Editing an antibody Fv against RuvC

The starting design is an antibody Fv that sits across helices, strands and loops of the crossover junction endodeoxyribonuclease RuvC from Caldisericota. All structures and outcomes here are computed predictions, untested by experiment.

Target: MDRKIDKFTVLGVDPGVATTGFAIVEKEKDQINLIKYGVIKTNKNAELGERLGVLYKNLSEIFSNYNIDFVAVEKIFFNTNLKTVVSVSEARGVVLLSSFIHNKKVFEYTPLEAKKTVVGFGRASKSEIQDTLKAILNLNEPPKPDDAADAIALALCHIYSYNFYLKAQDD

Starting design: VH: QVQLQESGPGLVKPSETLSLTCTVSGGSLDDSILSWIRQPPGKGLEWIGYIIVDVIALYNPSLRSRVTISVDTSKNQFSLKLSSVTAADTAVYYCARAPQEPFQPKVNFDIWGQGTMVTVSS VL: DIQMTQSPSSLSASVGDRVTITCQASQDIGSGLNWYQQKPGKAPKLLIYDASSLQTGVPSRFSGSGSGTDFTFTISSLQPEDIATYYCQQFTGYLVTFGLGTKVDIK

Here is the predicted structure of the unmutated complex.
């Protein structure tokens, strides 16, 4: 059966007002290509609206310059610090809005799901995640910084989960 | 019941490419993690790599530059190519599979082929 | 890269003896460790998966324990048919590493 998705590109996003990690990962059959990754930083001295505007502009440029099929974003947990939850929620809102405006489907994954997919267990350290990403993507160095590496992990989680999700729907 | 069978030449000359095929019967390639493992005579097991069809292919870092694993879904087969072989590549070659699970690839090889001996010699 | 140190490299024991084999990982691998039996001239056979889960059809005299870095495989009462080489195998991070094996013989 040849209706499966042979090629697609995922934008993984680890949202935050100060720093948002992103990764553009292409899957073509059994090959995974890391197209680009990095962080979007905002000026800590700027007003919140200006900072969110910088995030929006950068995401819009990504959608304009790359053929993104899916967005994979970290799911929020309420058992973290309240200031952290608020900041992540604000940045995540911009990710969702920009994805909607550009007609991109958004999928959400917990940090536990992303860690299990990449490393095989949920208590993995950040260095274990980064070393594994180096191996999976055949990189010269483990990907840095942590926020960008986490975005790569989210993209890989989607790649693994989406193919399994399609198989489960055929039941 | 799923069964695996290795096939290919038993003798390969140094510097050439070792080429093996694993035929899967009684099951689908799509529900499995499909792997090649080798064992030099009198020595332990060495993982070569695996493929999850239409998801990812991964290789042992020590062999990555010389290894390709590929799938032919029309024949229900997956294959190994190992380039630039030397005498150190003489081994029994096994194909094996692990069941695919959501969110976590658990690589527990529950089905193995019987193995095929490949000798690298002039 | 995750390295697996398996001990001992060989052992001999009498029928009915308790046999213990250990495997140590160079870093935390959670419960991501399997045990295989390989009889002479045969392919390996999965006995224990996820550190402690018994594969279907495997006799209950085989067991596994441990998590993190230290893992133990036990044969509670060695039988003549248990003559084999035993391998641990980790799979954390998609990559697979086997231990060097433990050859078990009967005295």
């Amino acid at each position: 059966m040849d209706r499966k998705i042979d090629k697609f590109t995922v934008l993984g996003v680890d949202p935050g007002v100060a720093t948002t990690g992103f990764a553009i990962v292409e899957k073509e059959k059994d090959q995974i290509n890391l197209i680009k990754y990095g962080v979007i930083k905002t000026n800590k001295n700027a007003e919140l609206g200006e900072r969110l505007g910088v995030l929006y502009k950068n995401l819009s440029e990504i959608f304009s310059n790359y053929n993104i099929d899916f967005v994979a974003v970290e799911k929020i947990f309420f058992n973290t610090n309240l200031k952290t939850v608020v900041s992540v929620s604000e940045a995540r809102g911009v990710v969702l809005l920009s994805s909607f405006i550009h007609n991109k489907k958004v999928f959400e994954y917990t940090p536990l799901e992303a860690k299990k997919t990449v490393v095989g267990f949920g208590r993995a350290s950040k260095s274990e995640i980064q070393d594994t990403l180096k191996a999976i993507l055949n990189l010269n160095e483990p990907p840095k910084p942590d926020d960008a590496a986490d975005a790569i992990a989210l993209a890989l989680c989607h790649i693994y989960s989406y193919n399994f999700y399609l198989k489960a729907q055929d039941d | 019941q799923v069964q695996l069978q290795e096939s290919g030449p038993g003798l390969v000359k140094p510097s050439e490419t070792l080429s093996l095929t694993c035929t899967v019967s009684g099951g689908s390639l799509d529900d499995s993690i499909l792997s090649w493992i080798r064992q030099p005579p009198g020595k332990g097991l060495e993982w070569i790599g695996y493929i999850i069809v239409d998801v990812i292919a991964l290789y042992n870092p020590s062999l990555r530059s010389r290894v390709t694993i590929s799938v032919d879904t029309s024949k229900n087969q997956f294959s190994l190519k190992l380039s630039s072989v030397t005498a150190a590549d003489t081994a029994v070659y096994y194909c094996a599979r692990a069941p695919q699970e959501p969110f976590q690839p658990k690589v527990n090889f529950d089905i193995w082929g019987q193995g095929t001996m490949v000798t690298v010699s002039s | 890269d995750i390295q697996m140190t398996q001990s001992p490299s060989s052992l001999s024991a009498s029928v009915g003896d308790r046999v213990t084999i250990t495997c140590q990982a160079s870093q935390d691998i959670g419960s991501g460790l399997n045990w295989y039996q390989q009889k002479p001239g045969k392919a390996p056979k999965l006995l224990i998966y996820d550190a402690s889960s018994l594969q279907t059809g495997v006799p209950s005299r085989f067991s596994g324990s441990g998590s993190g870095t230290d893992f133990t495989f036990t044969i509670s009462s060695l039988q003549p048919e248990d003559i084999a080489t035993y391998y641990c195998q980790q799979f954390t991070g998609y990559l697979v590493t086997f231990g060097l094996g433990t050859k078990v013989d009967i005295k």

Numbering is sequential along each chain and follows no antibody scheme. CDR-H2 lies against target D30, I32 and Y160, CDR-H3 reaches the helical residues around target T117 and F164, and the light chain covers the loop bearing target F121. Each variant is made from, and compared with, the best design so far, called the working design.

Heavy-chain P to Y at position 102, with light-chain I to M at 29 and G to M at 93, ranks lower. Beforehand, heavy-chain P102 rests on target F164, light-chain I29 grazes target F121, and light-chain G93 shares a backbone hydrogen bond with target V119. The variant cannot be placed reliably, and no single edit can be blamed.

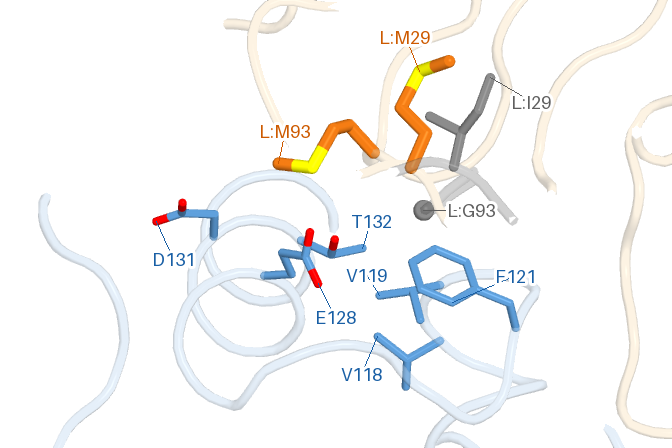
Light-chain G to M at 93 and I to M at 29 near target V119 and F121, with old side chains gray, new ones orange and target residues blue. Here and below, any dashes link polar atoms that lie close in one sampled model; the description keeps to bonds found in a majority of the models.

Heavy-chain V to P at position 55 is predicted to be deleterious. The valine lies against target Y160 and N163, while the proline's contacts are uncertain. Proline restricts the backbone and may distort this part of CDR-H2.

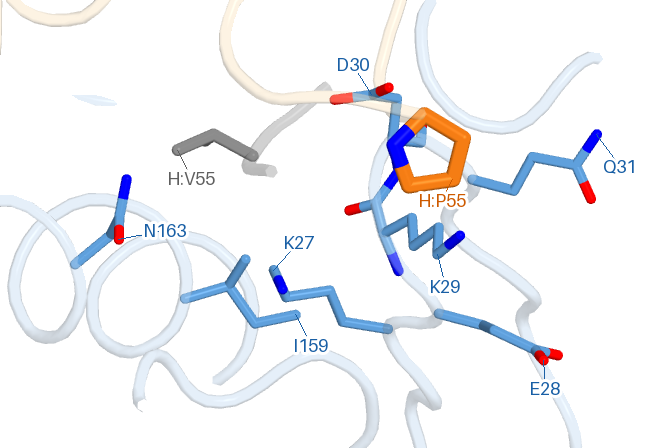
Heavy-chain V to P at 55, overlaid on the earlier pose, near target K29, D30 and N163.

Heavy-chain Q to L at position 104 is expected to hurt. The glutamine hydrogen-bonds to the backbone of target G120, which a leucine side chain cannot do. That loss is a plausible cause, though no dependable pose confirms it.

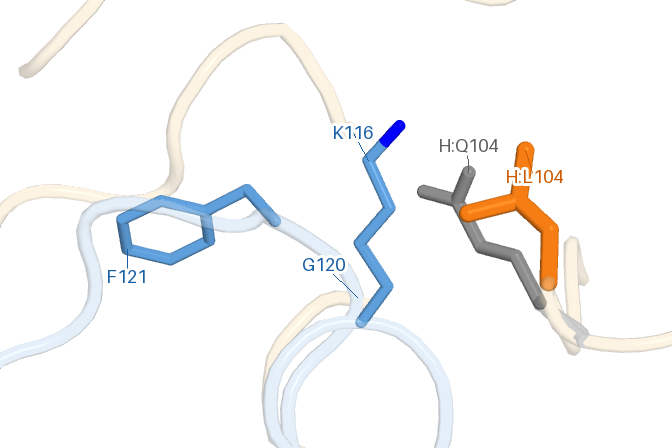
Heavy-chain Q to L at 104, with target K116, G120 and F121.

Heavy-chain Q to F at position 100 with P to I at 105 is computed to be favorable. Position 100 trades a hydrogen bond to target K167 for packing against target Y160, while position 105 shifts from that tyrosine to target T117. Heavy-chain I56 also reaches the tyrosine, and heavy-chain D30 gains a salt bridge to target K167. Better nonpolar cover of the tyrosine ring may contribute, but the edits' effects cannot be separated. Both enter the working design.

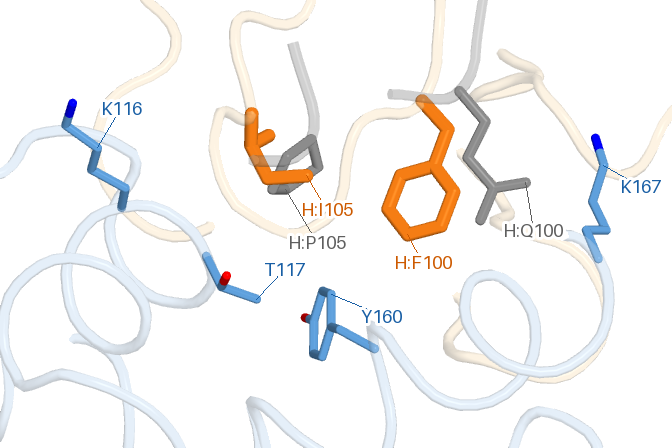
Heavy-chain Q to F at 100 and P to I at 105, with target T117, Y160 and K167.

Heavy-chain V to H at position 55 and A to V at 57, with light-chain G to L at 30, rank far lower. The original valine meets target Y160, while the alanine and glycine only brush target D30 and F121, respectively. Every replacement is larger, so crowding is possible, but the variant's placement is unresolved.

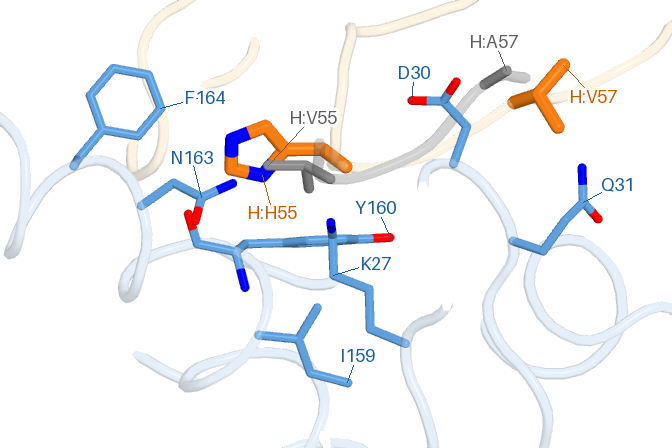
Heavy-chain V to H at 55 and A to V at 57, near target D30 and Y160.

Heavy-chain P to T at position 102, with light-chain I to Y at 29 and G to F at 93, is computed to be strongly unfavorable. The proline contacts target S161 and F164, and its backbone bonds to target T117. The new contacts are unknown. Bulk at light-chain 93 might disturb the backbone bond to target V119, although the other edits could equally be responsible.

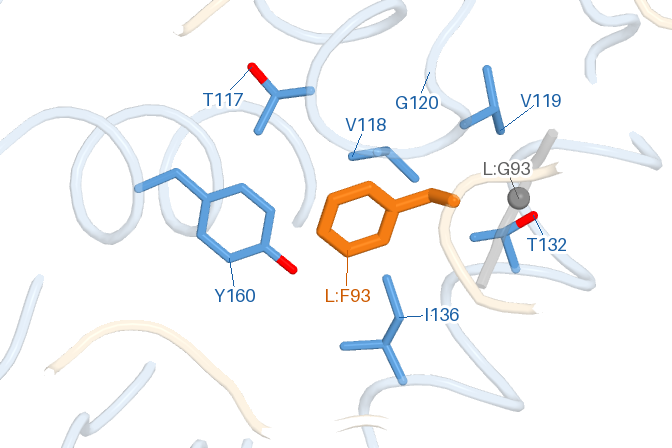
Light-chain G to F at 93, among target V118, V119 and I136.

Heavy-chain F to D at position 103, with light-chain T to W at 92 and G to Q at 93, is expected to hurt greatly. The phenylalanine nestles among target Y109, E113, C157 and S161, and the threonine touches target F121. No trustworthy pose emerges, but aspartate would remove the ring and could put negative charge beside target E113.

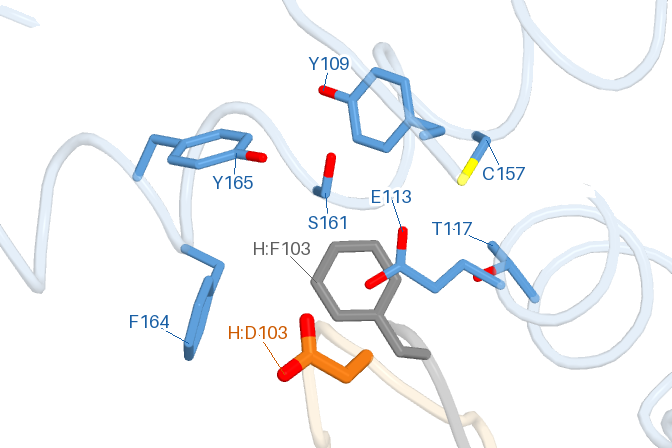
Heavy-chain F to D at 103, overlaid on the earlier pose, with target Y109, E113 and C157.

Heavy-chain A to S at position 57 and I to F at 105, with light-chain T to P at 92, rank higher. Where the alanine hardly reaches target D30, the serine hydrogen-bonds to it, backbone included, and to target Q31. The new phenylalanine and proline keep their predecessors' contacts with target T117 and F121, respectively. Heavy-chain D54 loses a backbone bond to target D30 but also escapes its like charge. A small hydroxyl seems to suit this polar patch, though the serine is not tested alone. All three edits are carried forward.

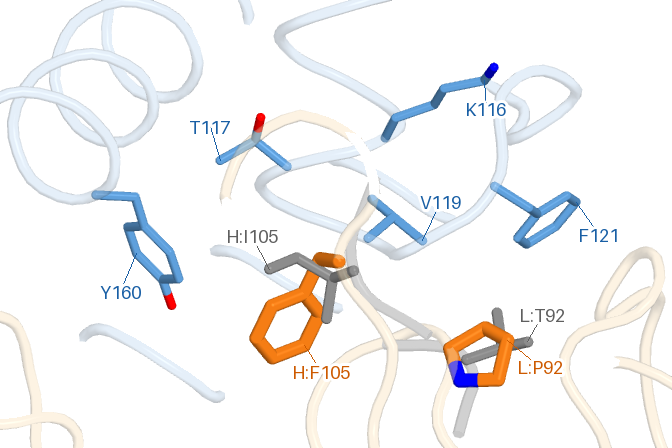
Heavy-chain I to F at 105 and light-chain T to P at 92, with target T117 and F121.

Light-chain D to L at position 28 is predicted to be strongly deleterious. In the working design, the aspartate touches target F121 and forms a salt bridge with target R123. Leucine cannot supply that charge, which may be why the variant finds no convincing position.

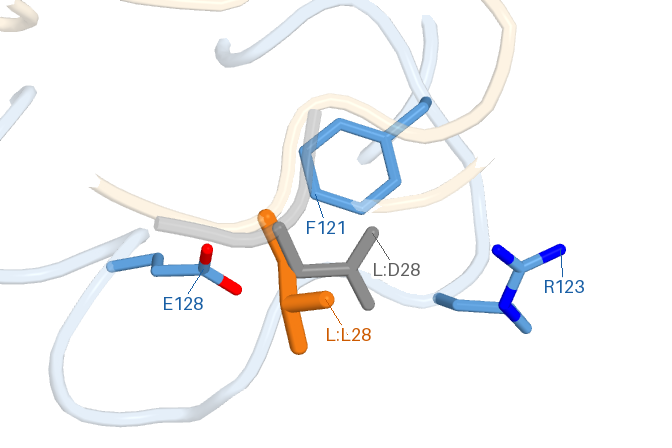
Light-chain D to L at 28, overlaid on the earlier pose, with target F121, R123 and E128.

A variant with heavy-chain I to R at position 51 and P to Y at 102, plus light-chain Y to L at 94, ranks far lower. The isoleucine lies against target D30, the proline against target Y160, S161 and F164, and the light-chain tyrosine against target A135. With separate patches altered and no reliable structure, the cause stays open.

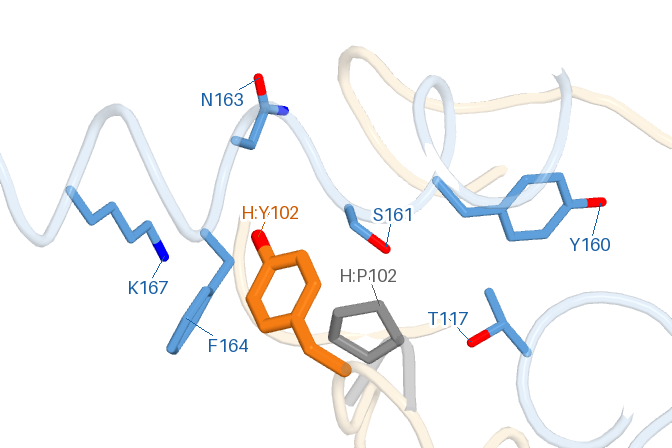
Heavy-chain P to Y at 102, near target Y160, S161 and F164.

Heavy-chain F to L at position 103 with light-chain G to S at 30 is computed to be highly unfavorable. The leucine keeps target Y109, E113 and C157 but loses S161, and the serine settles against target F121. Meanwhile, target E128 loses its hydrogen bond to light-chain Q27 and now lies near the like charge of light-chain D28. These indirect shifts may matter, since the local changes hardly explain so large a drop.

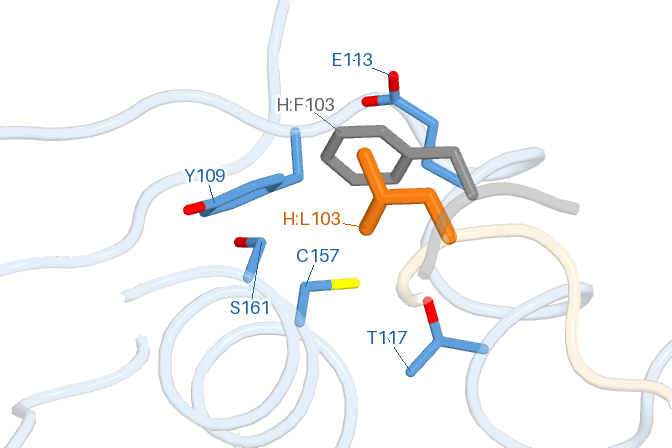
Heavy-chain F to L at 103, with target Y109, E113, C157 and S161.

Heavy-chain P to Y at position 102 with light-chain Q to Y at 27 is expected to hurt. The heavy-chain tyrosine touches target N163 and F164, giving up the proline's contacts with target T117, Y160 and S161, while heavy-chain F103 slips off target E113 and C157. The light-chain tyrosine replaces a hydrogen bond to target E128 with simple packing. Either disturbance could account for the result.

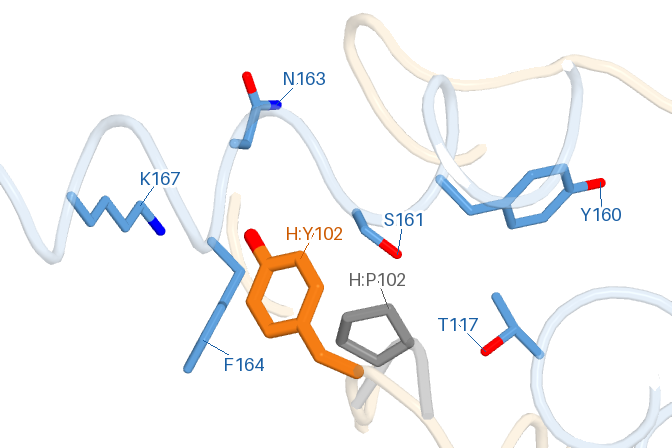
Heavy-chain P to Y at 102, with target T117, N163 and F164.

Heavy-chain I to N at position 56 and L to Y at 58, with light-chain Q to R at 27, rank much lower. The asparagine keeps target I32 but loses target Y160, to which the new tyrosine hydrogen-bonds. The arginine gives up the bond to target E128 and only skims target D31. Heavy-chain S57 also loses hydrogen bonds to target D30 and Q31, so the losses plausibly outweigh the gains.

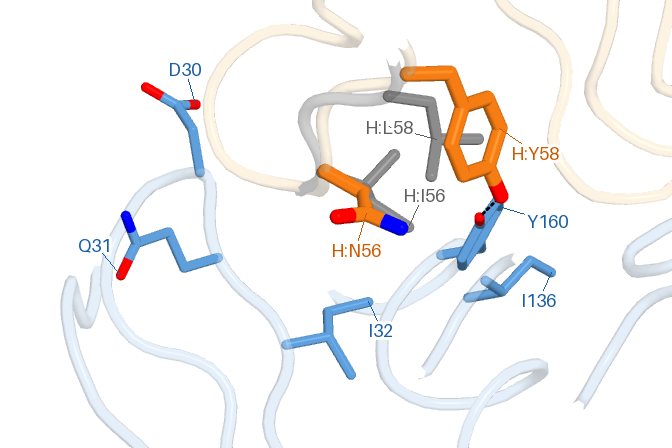
Heavy-chain I to N at 56 and L to Y at 58, with target I32, I136 and Y160.

Light-chain P to F at position 92 is predicted to be severely deleterious. Proline, like threonine before it, sits against target F121. The variant's pose is uncertain, but a large ring may not fit here, which would agree with the earlier variant carrying tryptophan.

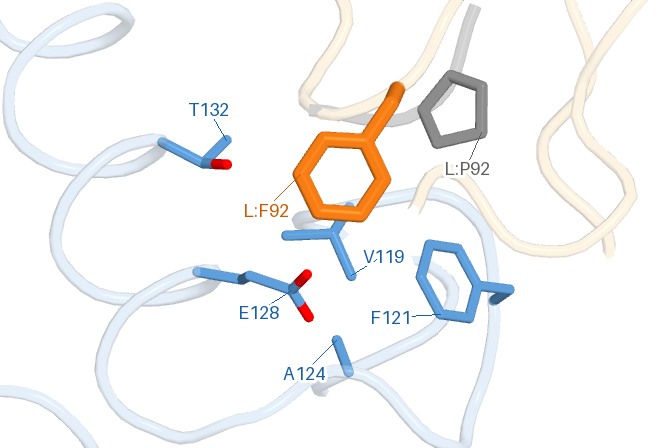
Light-chain P to F at 92, near target V119, F121 and E128.

Heavy-chain P to R at position 102 is predicted to be strongly beneficial. Of the proline's partners, the arginine retains only target F164, and it forms no salt bridge. Heavy-chain F103 loses target S161, but heavy-chain F105 gains a backbone hydrogen bond with target K116 and contact with target G120. The loop may settle better, yet that bond also appears in the much lower-ranked variant with leucine at heavy-chain 103, so contacts do not fully explain the gain. The edit is kept.

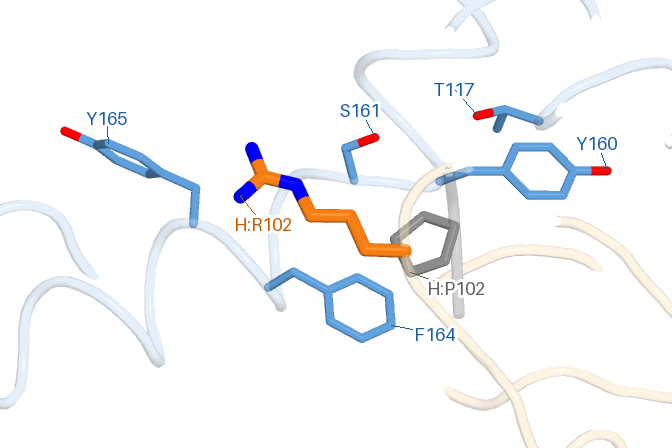
Heavy-chain P to R at 102, with target T117, Y160 and F164.

The best design overall carries heavy-chain S57, F100, R102 and F105 and light-chain P92. It ranks far higher than the start, and its interface is predicted with confidence.

Final design: VH: QVQLQESGPGLVKPSETLSLTCTVSGGSLDDSILSWIRQPPGKGLEWIGYIIVDVISLYNPSLRSRVTISVDTSKNQFSLKLSSVTAADTAVYYCARAPFERFQFKVNFDIWGQGTMVTVSS VL: DIQMTQSPSSLSASVGDRVTITCQASQDIGSGLNWYQQKPGKAPKLLIYDASSLQTGVPSRFSGSGSGTDFTFTISSLQPEDIATYYCQQFPGYLVTFGLGTKVDIK

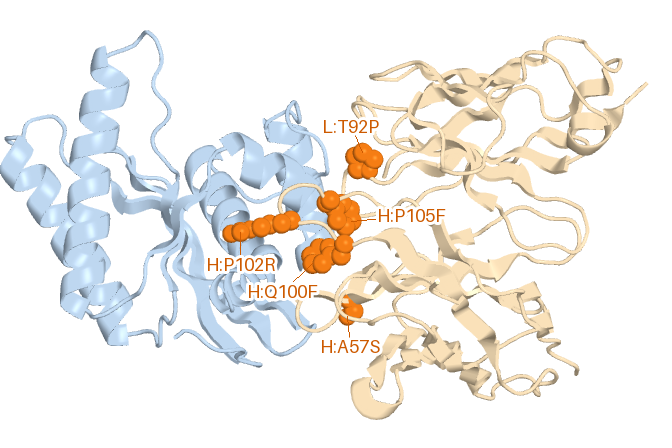
The final complex, with the target pale blue, the binder pale orange and side chains that differ from the start as orange spheres.

The predictions favor an aromatic CDR-H3 against this target's helices: heavy-chain F100 on target Y160 and F164, heavy-chain F103 among target Y109, E113 and C157, and heavy-chain F105 on target T117 and Y160. Arginine is preferred at heavy-chain 102, the only gain traced to a single edit. In CDR-H2, they favor nonpolar side chains at 55, 56 and 58 against target I32, I136 and Y160, and a small hydroxyl at 57 beside target D30 and Q31. Around target V119 and F121, the favored light chain has aspartate at 28, a compact residue at 92 and glycine at 93.

Single edits argue against proline at heavy-chain 55, leucine at heavy-chain 104 or light-chain 28, and phenylalanine at light-chain 92. Tyrosine at heavy-chain 102, smaller residues at heavy-chain 103 and bulk at light-chain 93 also look best avoided, though that evidence comes only from combined edits.